The target is a TfoX-like protein from Rhodospirillales, possibly a single domain of it.

Target sequence: MSTPLGSLKNIGPATIRQLQEVGIADADALRSLGAVATYRRLKHAFPDQVTLTMAYALEGALLDCHWNRLPPERREYIRSTLRGA

Starting antibody Fv, with VH and VL each numbered sequentially: VH: QVQLVQSGAEVKKPGSSVKVSCRASGGTLNNLNFSWVRQAPGQGLEWMGGINEMFGEIHYAQKFQGRVTITADASTSTAYMELSSLRSEDTAVYYCARIGFIDDEDSGRVLELLLYWGQGTLVTVSS VL: AIRMTQSPSSVSASVGDRVTITCRASQSIGTALAWYQQKPGKAPKLLIYSASKLQSGVPSRFSGSGSGTDFTLTISSLQPEDFATYYCQQLYTEESTFGPGTKVDIK

Backbone model:
Amino acid sequence: MSTPLGSLKNIGPATIRQLQEVGIADADALRSLGAVATYRRLKHAFPDQVTLTMAYALEGALLDCHWNRLPPERREYIRSTLRGA
Amino acid sequence: QVQLVQSGAEVKKPGSSVKVSCRASGGTLNNLNFSWVRQAPGQGLEWMGGINEMFGEIHYAQKFQGRVTITADASTSTAYMELSSLRSEDTAVYYCARIGFIDDEDSGRVLELLLYWGQGTLVTVSS
Amino acid sequence: AIRMTQSPSSVSASVGDRVTITCRASQSIGTALAWYQQKPGKAPKLLIYSASKLQSGVPSRFSGSGSGTDFTLTISSLQPEDFATYYCQQLYTEESTFGPGTKVDIK
């Protein structure tokens, strides 16, 4: 049995539904794709609902870290990577 | 465009409970990220708590811990605040407000701004 | 919880006056501060976020400054529609807190 998305920090019921709609059903799938690529799928599917904060939430989920307490270097990595797209 | 419509005024007896609703409509609304703020007559704003359904978080101000319950129902785009064991000092206007997220580089924080406010619900607690 | 204070608690002013309101946090909050305006019988309205950034649709006579523990809201030339109560809010912690408010009254 795979690790459920709901066991991850920062991942609430609404995000679970969105992740499932873009083909990410469990924590292993999220880890395999990574935070930035997952964010891009979510942003493409839900452009009016998904903001940069979701990228922080996904990164934090993979690091077991609250989305508003990411290390500064991880926040900057996320911001710079999404700018460079 | 975004509108938050709250349930109507209530008169309650001490010791009872009240549940105020806040329905969101208009705009692009699929997240249920709300705060509840109250204001006693002639007094200032008092943050009570908030709910963030995207990230599975609920936070309460310590003053209300144990008496307040904040919930949301995505199917009706409605948030709820229930306050129990009412006292006369709980007489206030209760506001819901929708949270907007802003990445603030200078503080290193994402800020949860209260962008859109409901019209307020007067709850009067009297014997 | 982070305690917020405001001064003055009230001010009487005339149209055209420069009005300055201060807000102080009990610990550093960086720039995680917002200012709201509230008129009687109405819900509050966001004016300033991130201590100094003007919300869309807010007149440029409003400005904010400060970081850390000390913050200022300035109205450069008071207009009739600016008579209201002003609140600061810290947004640094999950348990957010408001200042007690500053009432700006007609002189």
């Amino acid at each position: 049995m795979s690790t459920p998305l709901g066991s991850l920090k920062n991942i609430g019921p609404a995000t679970i539904r969105q992740l499932q709609e873009v083909g990410i059903a469990d924590a292993d799938a999220l880890r395999s794709l990574g935070a930035v690529a997952t964010y891009r799928r979510l942003k493409h599917a839900f452009p009016d609902q998904v903001t940069l904060t979701m990228a922080y939430a996904l990164e934090g989920a993979l690091l077991d870290c609250h989305w508003n307490r990411l290390p500064p270097e991880r926040r900057e990595y996320i911001r710079s990577t999404l700018r460079g797209a | 465009q975004v509108q938050l419509v709250q349930s109507g005024a209530e008169v309650k007896k001490p010791g009872s409970s009240v549940k105020v609703s806040c329905r969101a409509s208009g705009g692009t609304l699929n997240n249920l990220n709300f705060s509840w703020v109250r204001q006693a007559p002639g007094q200032g704003l008092e943050w009570m708590g908030g709910i963030n359904e995207m990230f599975g978080e609920i936070h309460y101000a310590q003053k209300f811990q144990g008496r307040v319950t904040i919930t949301a129902d995505a199917s009706t785009s409605t948030a709820y605040m229930e306050l129990s064991s009412l006292r006369s000092e709980d007489t206030a206007v209760y506001y819901c407000a929708r949270i907007g997220f802003i990445d603030d580089e200078d503080s290193g924080r994402v800020l949860e701004l209260l962008l859109y406010w409901g019209q307020g619900t007067l709850v009067t607690v009297s014997s | 919880a982070i305690r917020m204070t405001q001064s003055p608690s009230s001010v009487s002013a005339s149209v055209g006056d420069r009005v300055t309101i201060t807000c102080r946090a009990s610990q550093s909050i960086g720039t995680a501060l917002a200012w709201y305006q509230q008129k009687p019988g109405k819900a509050p309205k966001l004016l300033i976020y991130s201590a100094s950034k003007l919300q869309s649709g807010v007149p440029s006579r409003f400005s904010g400054s400060g970081s850390g523990t000390d913050f200022t809201l300035t109205i450069s030339s008071l207009q009739p529609e600016d008579f209201a109560t002003y609140y600061c809010q810290q947004l640094y912690t999950e348990e957010s807190t408001f200042g007690p408010g500053t009432k700006v009254d007609i002189k």

All structures and effects on binding below are a model's predictions, and none has been measured.

## Variant 1

Do VH N52D, F55Y and G56S improve complementarity with the target?

Prediction: No, binding is far worse than for the starting design, which remains the working design.

In CDR-H2, VH F55 packs against target N10, T53, M54, A57 and W67, while VH N52 and G56 only graze the target. An added hydroxyl may suit this largely nonpolar patch poorly, but the variant cannot be placed reliably, so the cause stays open.

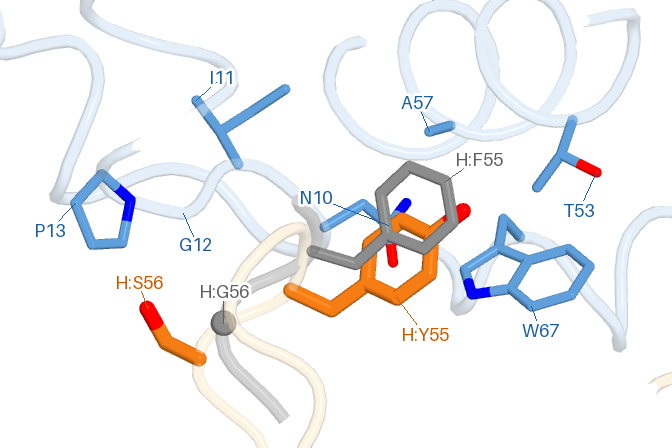
VH F55Y and G56S near target N10, G12, T53 and W67, with old side chains gray, new ones orange and target residues blue. The close-ups each come from a single predicted structure, whose polar contacts are dashed; the text counts only contacts that most of the models share.

## Variant 2

VH N33A and N52I would impair recognition of the target. True?

Prediction: Not true; recognition improves, and this becomes the working design.

VH position 33, in CDR-H1, has no lasting target contact either way, and VH I52 only brushes target W67, as asparagine did. VH E57 gains packing on target H66, while VH M54 and F101 lose some packing. A nonpolar neighbor may suit the tryptophan, but the contacts do not clearly explain the gain.

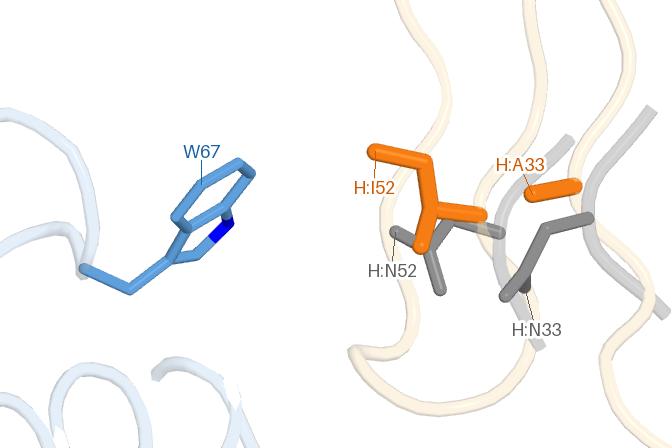
VH N52I and N33A, shown with target W67.

## Variant 3

Do VH G108L, L111Q and L115D compromise binding?

Prediction: They don't; they strengthen it, and all three join the working design.

All lie in CDR-H3. VH G108 merely skims target N68 and R75, whereas the backbones of VH L108 and S107 now hydrogen-bond to target R75. VH positions 111 and 115 stay off the interface. Since the new bonds use the backbone, loop shape may be what changes.

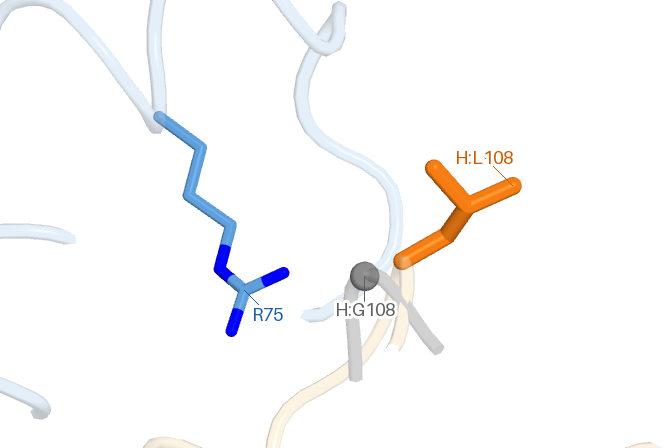
VH G108L beside target R75.

## Variant 4

Is the version with VH N30D, D103E and R109G a better binder than the working design?

Prediction: No, it is a much poorer binder and is set aside.

VH E103 keeps aspartate's hydrogen bond to target Y56 and salt bridges with target R75 and R79. However, VH D30 loses asparagine's packing on target Q49, and VH G109 gives up arginine's packing on target N68. Two CDR-H3 backbone bonds to target R75 also go. These losses may outweigh removing a positive charge near target R69.

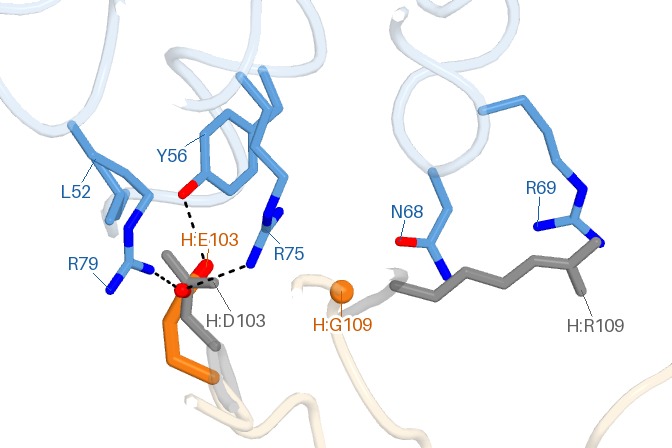
VH D103E and R109G among target Y56, N68, R69, R75 and R79.

## Variant 5

Is binding enhanced by VH L32I, G56D and E105L?

Prediction: No, it is diminished, and the working design stands.

VH D56 and L105 turn glancing contacts into packing on target G12 and R79, respectively. VH position 32 stays clear of the target, and VH E53 loses its packing on target P13. Replacing glycine might strain CDR-H2, though the contacts leave the decline largely unexplained.

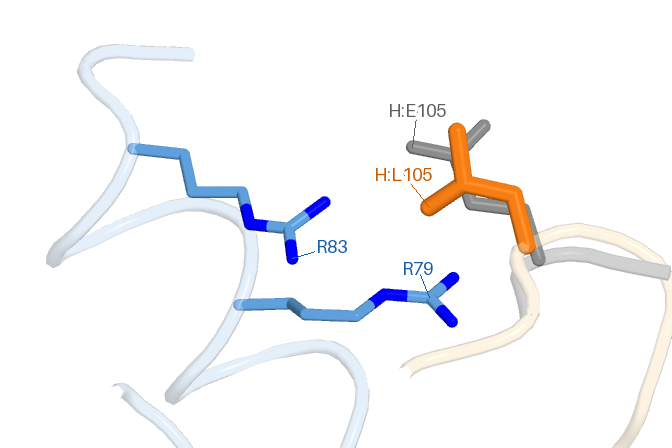
VH E105L with target R79 and R83.

## Variant 6

Do VH L108D and R109E, with VL K53R, improve the fit to the target?

Prediction: No, binding worsens greatly, so none is kept.

Acids look attractive beside target arginines, yet neither forms a salt bridge. VH D108 keeps the backbone bond to target R75, VH E109 loses arginine's packing on target N68, and VL position 53 stays out of contact. CDR-H3 is already acidic, so more negative charge may disturb its shape.

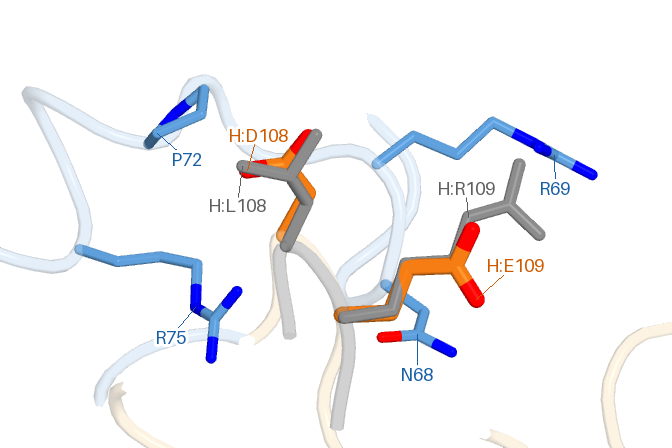
VH R109E and L108D near target N68, R69 and R75.

## Variant 7

Would VH N30S, E53D and R109E impair recognition?

Prediction: Yes, severely, and the working design is unchanged.

VH S30 still rests on target Q49. The shorter VH D53 keeps packing on target P13 but loses glutamate's hydrogen bond to the target A14 backbone. VH E109 again gives up packing on target N68. VH D103, though untouched, loses its bonds to target Y56 and R75, which suggests a displaced CDR-H3.

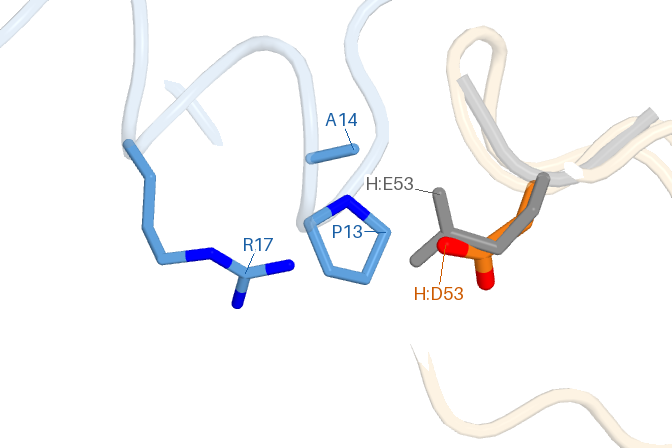
VH E53D beside target P13, A14 and R17.

## Variant 8

Is binding compromised by VH I99V, G100T and D106E?

Prediction: It isn't; it is stronger, and this becomes the working design.

None of these CDR-H3 positions holds a steady target contact, before or after. The gains appear in CDR-H1: VH L29 and N31 pair backbone to backbone with target D48 and Q49, and VH N31 also bonds to the target T51 backbone. Although two contacts elsewhere are lost, the substitutions may help indirectly by changing how the loops sit.

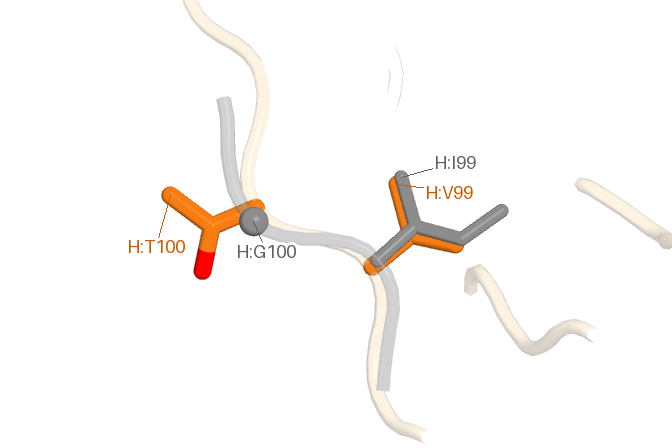
VH I99V and G100T, with the old binder laid onto the new pose and no target residue near enough to draw.

## Variant 9

Does the version with VH N31F, D103S and E105Y bind better than the working design?

Prediction: No, it binds far more poorly and is dropped.

VH F31 packs on target M54 but loses asparagine's hydrogen bonds to target Q49, T51 and T53. VH S103 bonds to target T53 in place of Y56 and forms no salt bridges. VH Y105 removes an acid near target E76 and packs on target R79, apparently too little to offset two lost polar networks.

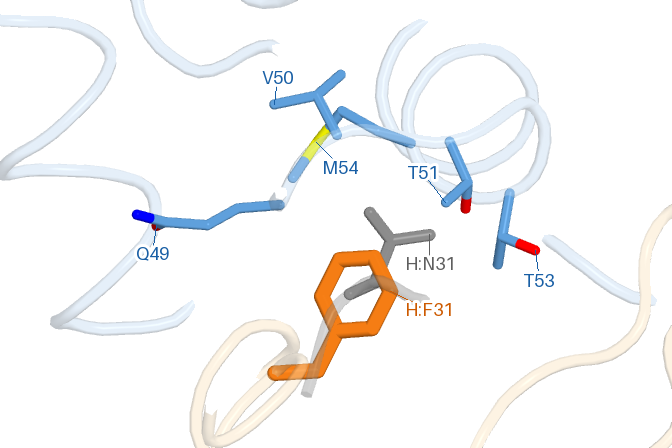
VH N31F with target Q49, T51, T53 and M54.

## Variant 10

Do VH L29F, I52N and V99I enhance binding?

Prediction: No, it is greatly diminished, and the working design stays.

Two of these restore starting residues. VH I52 packs on target W67 in the working design, and asparagine loses that contact. VH position 99 stays away from the target. VH F29 trades the backbone bond to target D48 for packing on target T51, and VH N31 loses several bonds, suggesting that CDR-H1 slips out of register.

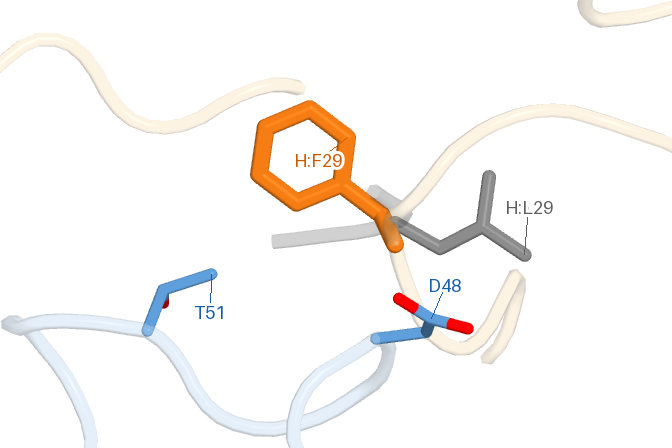
VH L29F with target D48 and T51.

## Variant 11

Does complementarity improve with VH I52R, E53D and E105A?

Prediction: No, binding is much worse, and none is carried forward.

The long, charged VH R52 loses isoleucine's packing on target W67. VH position 53 barely reaches the target either way, and VH A105 removes the like charge near target E76. The CDR-H1 backbone pairing disappears too, so any electrostatic relief seems outweighed.

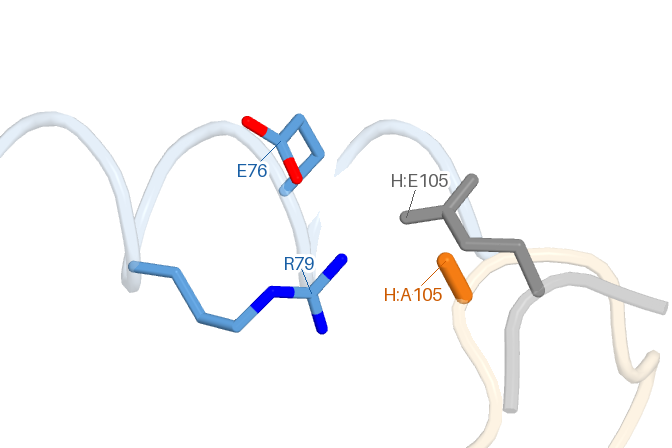
VH E105A near target E76 and R79.

## Variant 12

VH L32Q with VL E94L would impair recognition. True?

Prediction: True, and by a large margin; the working design is retained.

VH L32 packs on target Q49, but the polar glutamine does not, and neighboring VH N31 loses its bonds to the target Q49 and T51 backbones. VL E94, in CDR-L3, has no steady contact in the working design, and leucine only grazes target R69. The contacts point toward CDR-H1, without isolating the cause.

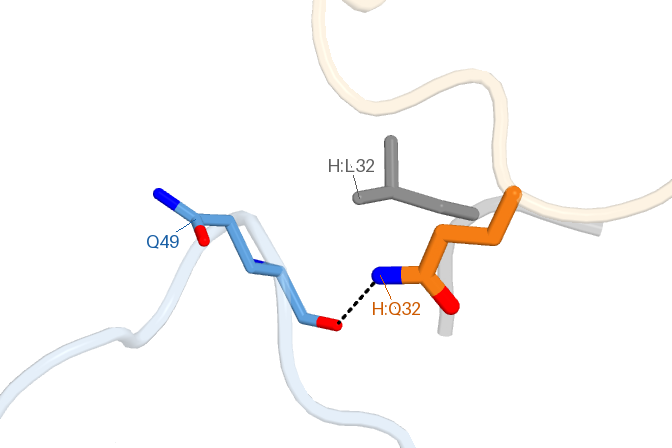
VH L32Q beside target Q49.

## Variant 13

Do VH N30S, F55M and E57Q compromise binding?

Prediction: Yes, binding is compromised, so they are not adopted.

VH Q57 preserves the hydrogen bonds to target H66 and W67. VH M55 covers most of phenylalanine's patch but misses target M54. VH S30 swaps a hydrogen bond to target T51 for packing on target Q49, and the CDR-H1 backbone pairing is lost. Either of those last two substitutions could contribute to the drop.

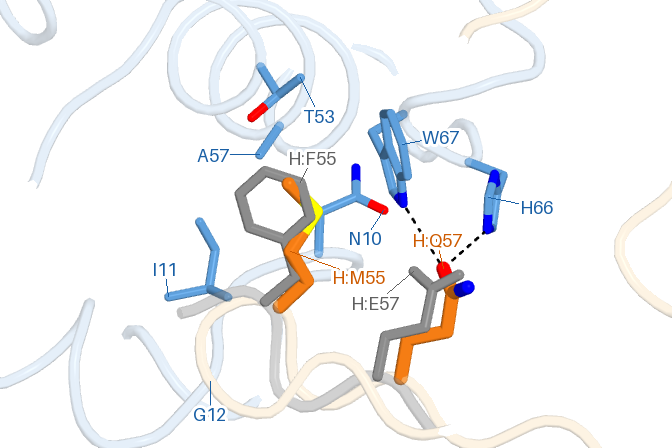
VH F55M and E57Q with target N10, T53, A57, H66 and W67.

## Variant 14

Do VH L29A, N30M and N31Y make a better binder than the working design?

Prediction: No, a far poorer one, which is discarded.

VH Y31 still bonds to target T51 and adds packing on target M54, but loses the bonds to target Q49 and T53. VH A29 leaves target D48, and VH M30 exchanges its bond to target T51 for packing on target Q49. Added bulk seems a poor replacement for precise hydrogen bonding.

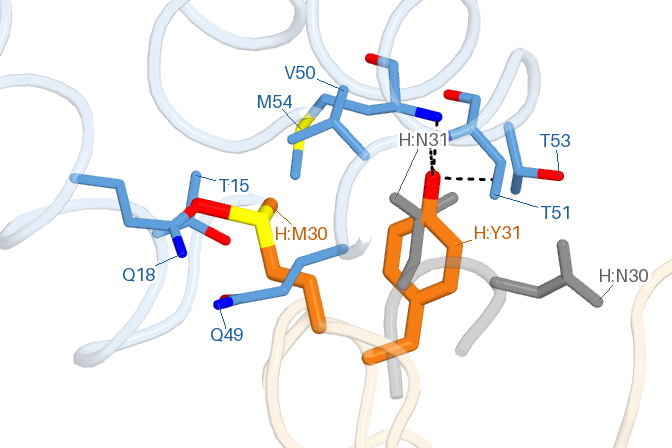
VH N31Y and N30M near target Q49, T51, T53 and M54.

## Variant 15

Is binding enhanced by VH N30S, L32G and M54W?

Prediction: No, it falls sharply, and the working design holds.

VH W54 keeps methionine's backbone bonds to target G12 and T15, but its packing shifts from target A14 and T15 toward Q49 and V50. VH S30 loses the bond to target T51, and VH G32 has no side chain to lay on target Q49. The large ring may intrude where CDR-H1 docks.

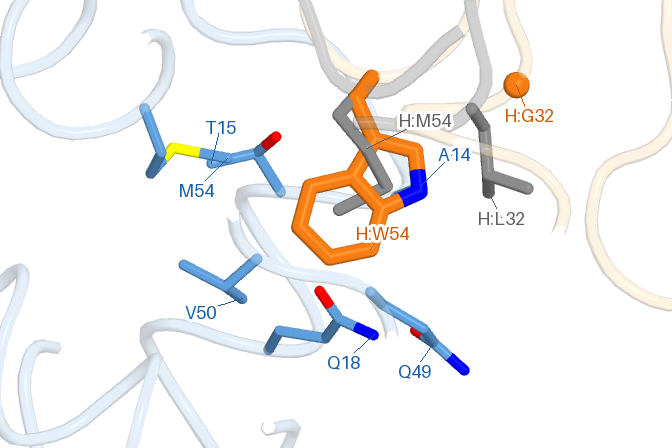
VH M54W and L32G with target A14, T15, Q18, Q49, V50 and M54.

## Variant 16

Do VH F101P, D103S and V110G improve complementarity?

Prediction: No, binding worsens drastically, and all three are left behind.

In the working design, VH F101 packs on target T53 and W67, VH V110 on target Y56, W67 and R75, and VH D103 supplies the salt bridges. The variant has no reliable bound pose, plausibly because CDR-H3 loses nonpolar surface and charge pairing together.

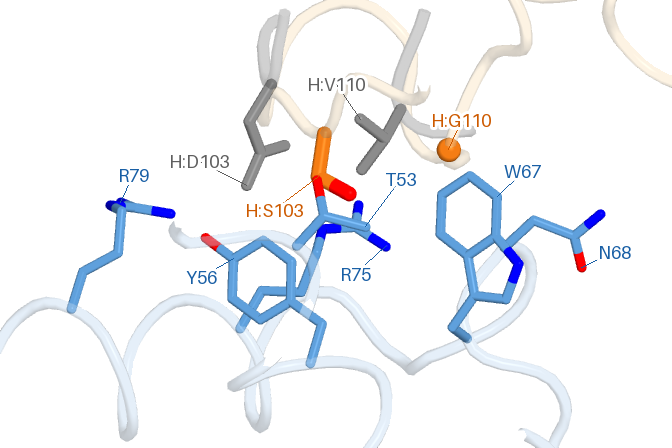
VH V110G and D103S with target Y56, W67, N68, R75 and R79.

## Variant 17

Would recognition suffer with VH L29F, I52Y and L108D?

Prediction: Yes, heavily, so the working design is kept.

VH F29 loses the backbone bond to target D48, and VH Y52 loses the packing on target W67, suggesting that a bigger ring cannot stand in for isoleucine. VH D108 firms a faint contact into a backbone bond to target R75. CDR-H1 gains some packing, but VH N31 sheds hydrogen bonds.

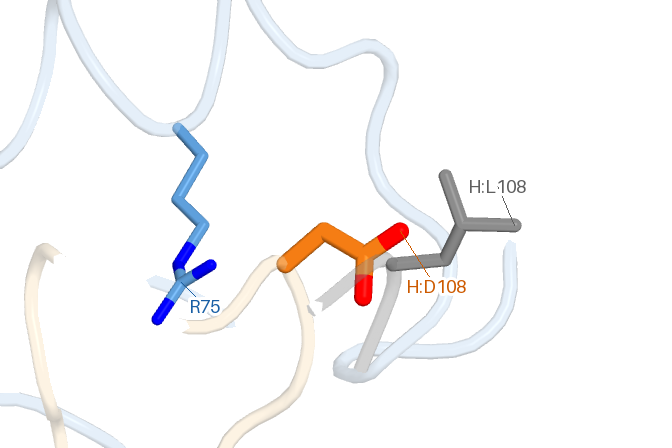
VH L108D next to target R75.

## Variant 18

Do VH L32M and R109K compromise binding?

Prediction: No, binding is about the same, and the working design is not replaced.

VH M32 packs on target Q49 as leucine does. VH K109 stays positive but no longer sits close to target R69, only skimming target N68 and R75. Both substitutions preserve side-chain character, which may explain the tolerance.

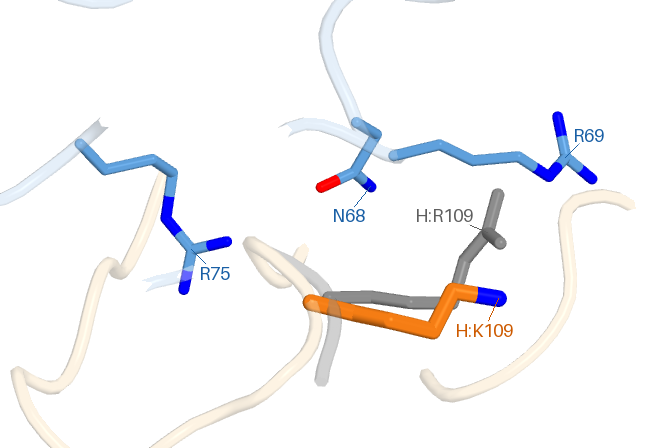
VH R109K with target N68, R69 and R75.

## What the predictions favor

The best design is variant 8, which carries VH N33A, N52I, I99V, G100T, D106E, G108L, L111Q and L115D. It has a confidently modelled interface and is predicted to bind far better than the start.

Its sequence: VH: QVQLVQSGAEVKKPGSSVKVSCRASGGTLNNLAFSWVRQAPGQGLEWMGGIIEMFGEIHYAQKFQGRVTITADASTSTAYMELSSLRSEDTAVYYCARVTFIDDEESLRVQELLDYWGQGTLVTVSS VL: AIRMTQSPSSVSASVGDRVTITCRASQSIGTALAWYQQKPGKAPKLLIYSASKLQSGVPSRFSGSGSGTDFTLTISSLQPEDFATYYCQQLYTEESTFGPGTKVDIK

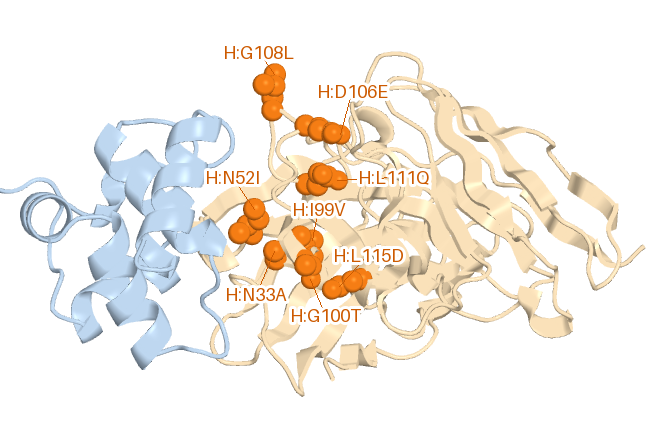
The whole final complex, with the target pale blue, the binder pale orange and side chains that differ from the start as orange spheres.

Every variant combines substitutions, so preferences at single positions are inferences. VH carries the modelled interface, and the gains come from changes around its main contact residues, possibly through loop shape.

Along target D48 to T53, the predictions favor a CDR-H1 that pairs through the backbone at VH L29 and N31, with small hydrogen-bonding amides at VH 30 and 31 and leucine or methionine at VH 32.

Around target W67, they favor nonpolar packing from VH I52, F55, F101 and V110, with hydrogen bonds from VH E57 at the edge. The flexible VH M54 lies against target A14, T15, Q18 and M54. Target Y56, R75 and R79 call for an acid at VH 103, while VH 109 does best as arginine or lysine despite the nearby target R69.

The predictions argue against aromatic bulk at VH 29, 31 or 54, polar or charged residues at VH 52, replacing VH G56, extra acids at VH 108 and 109, and stripping the CDR-H3 side chains that meet the target.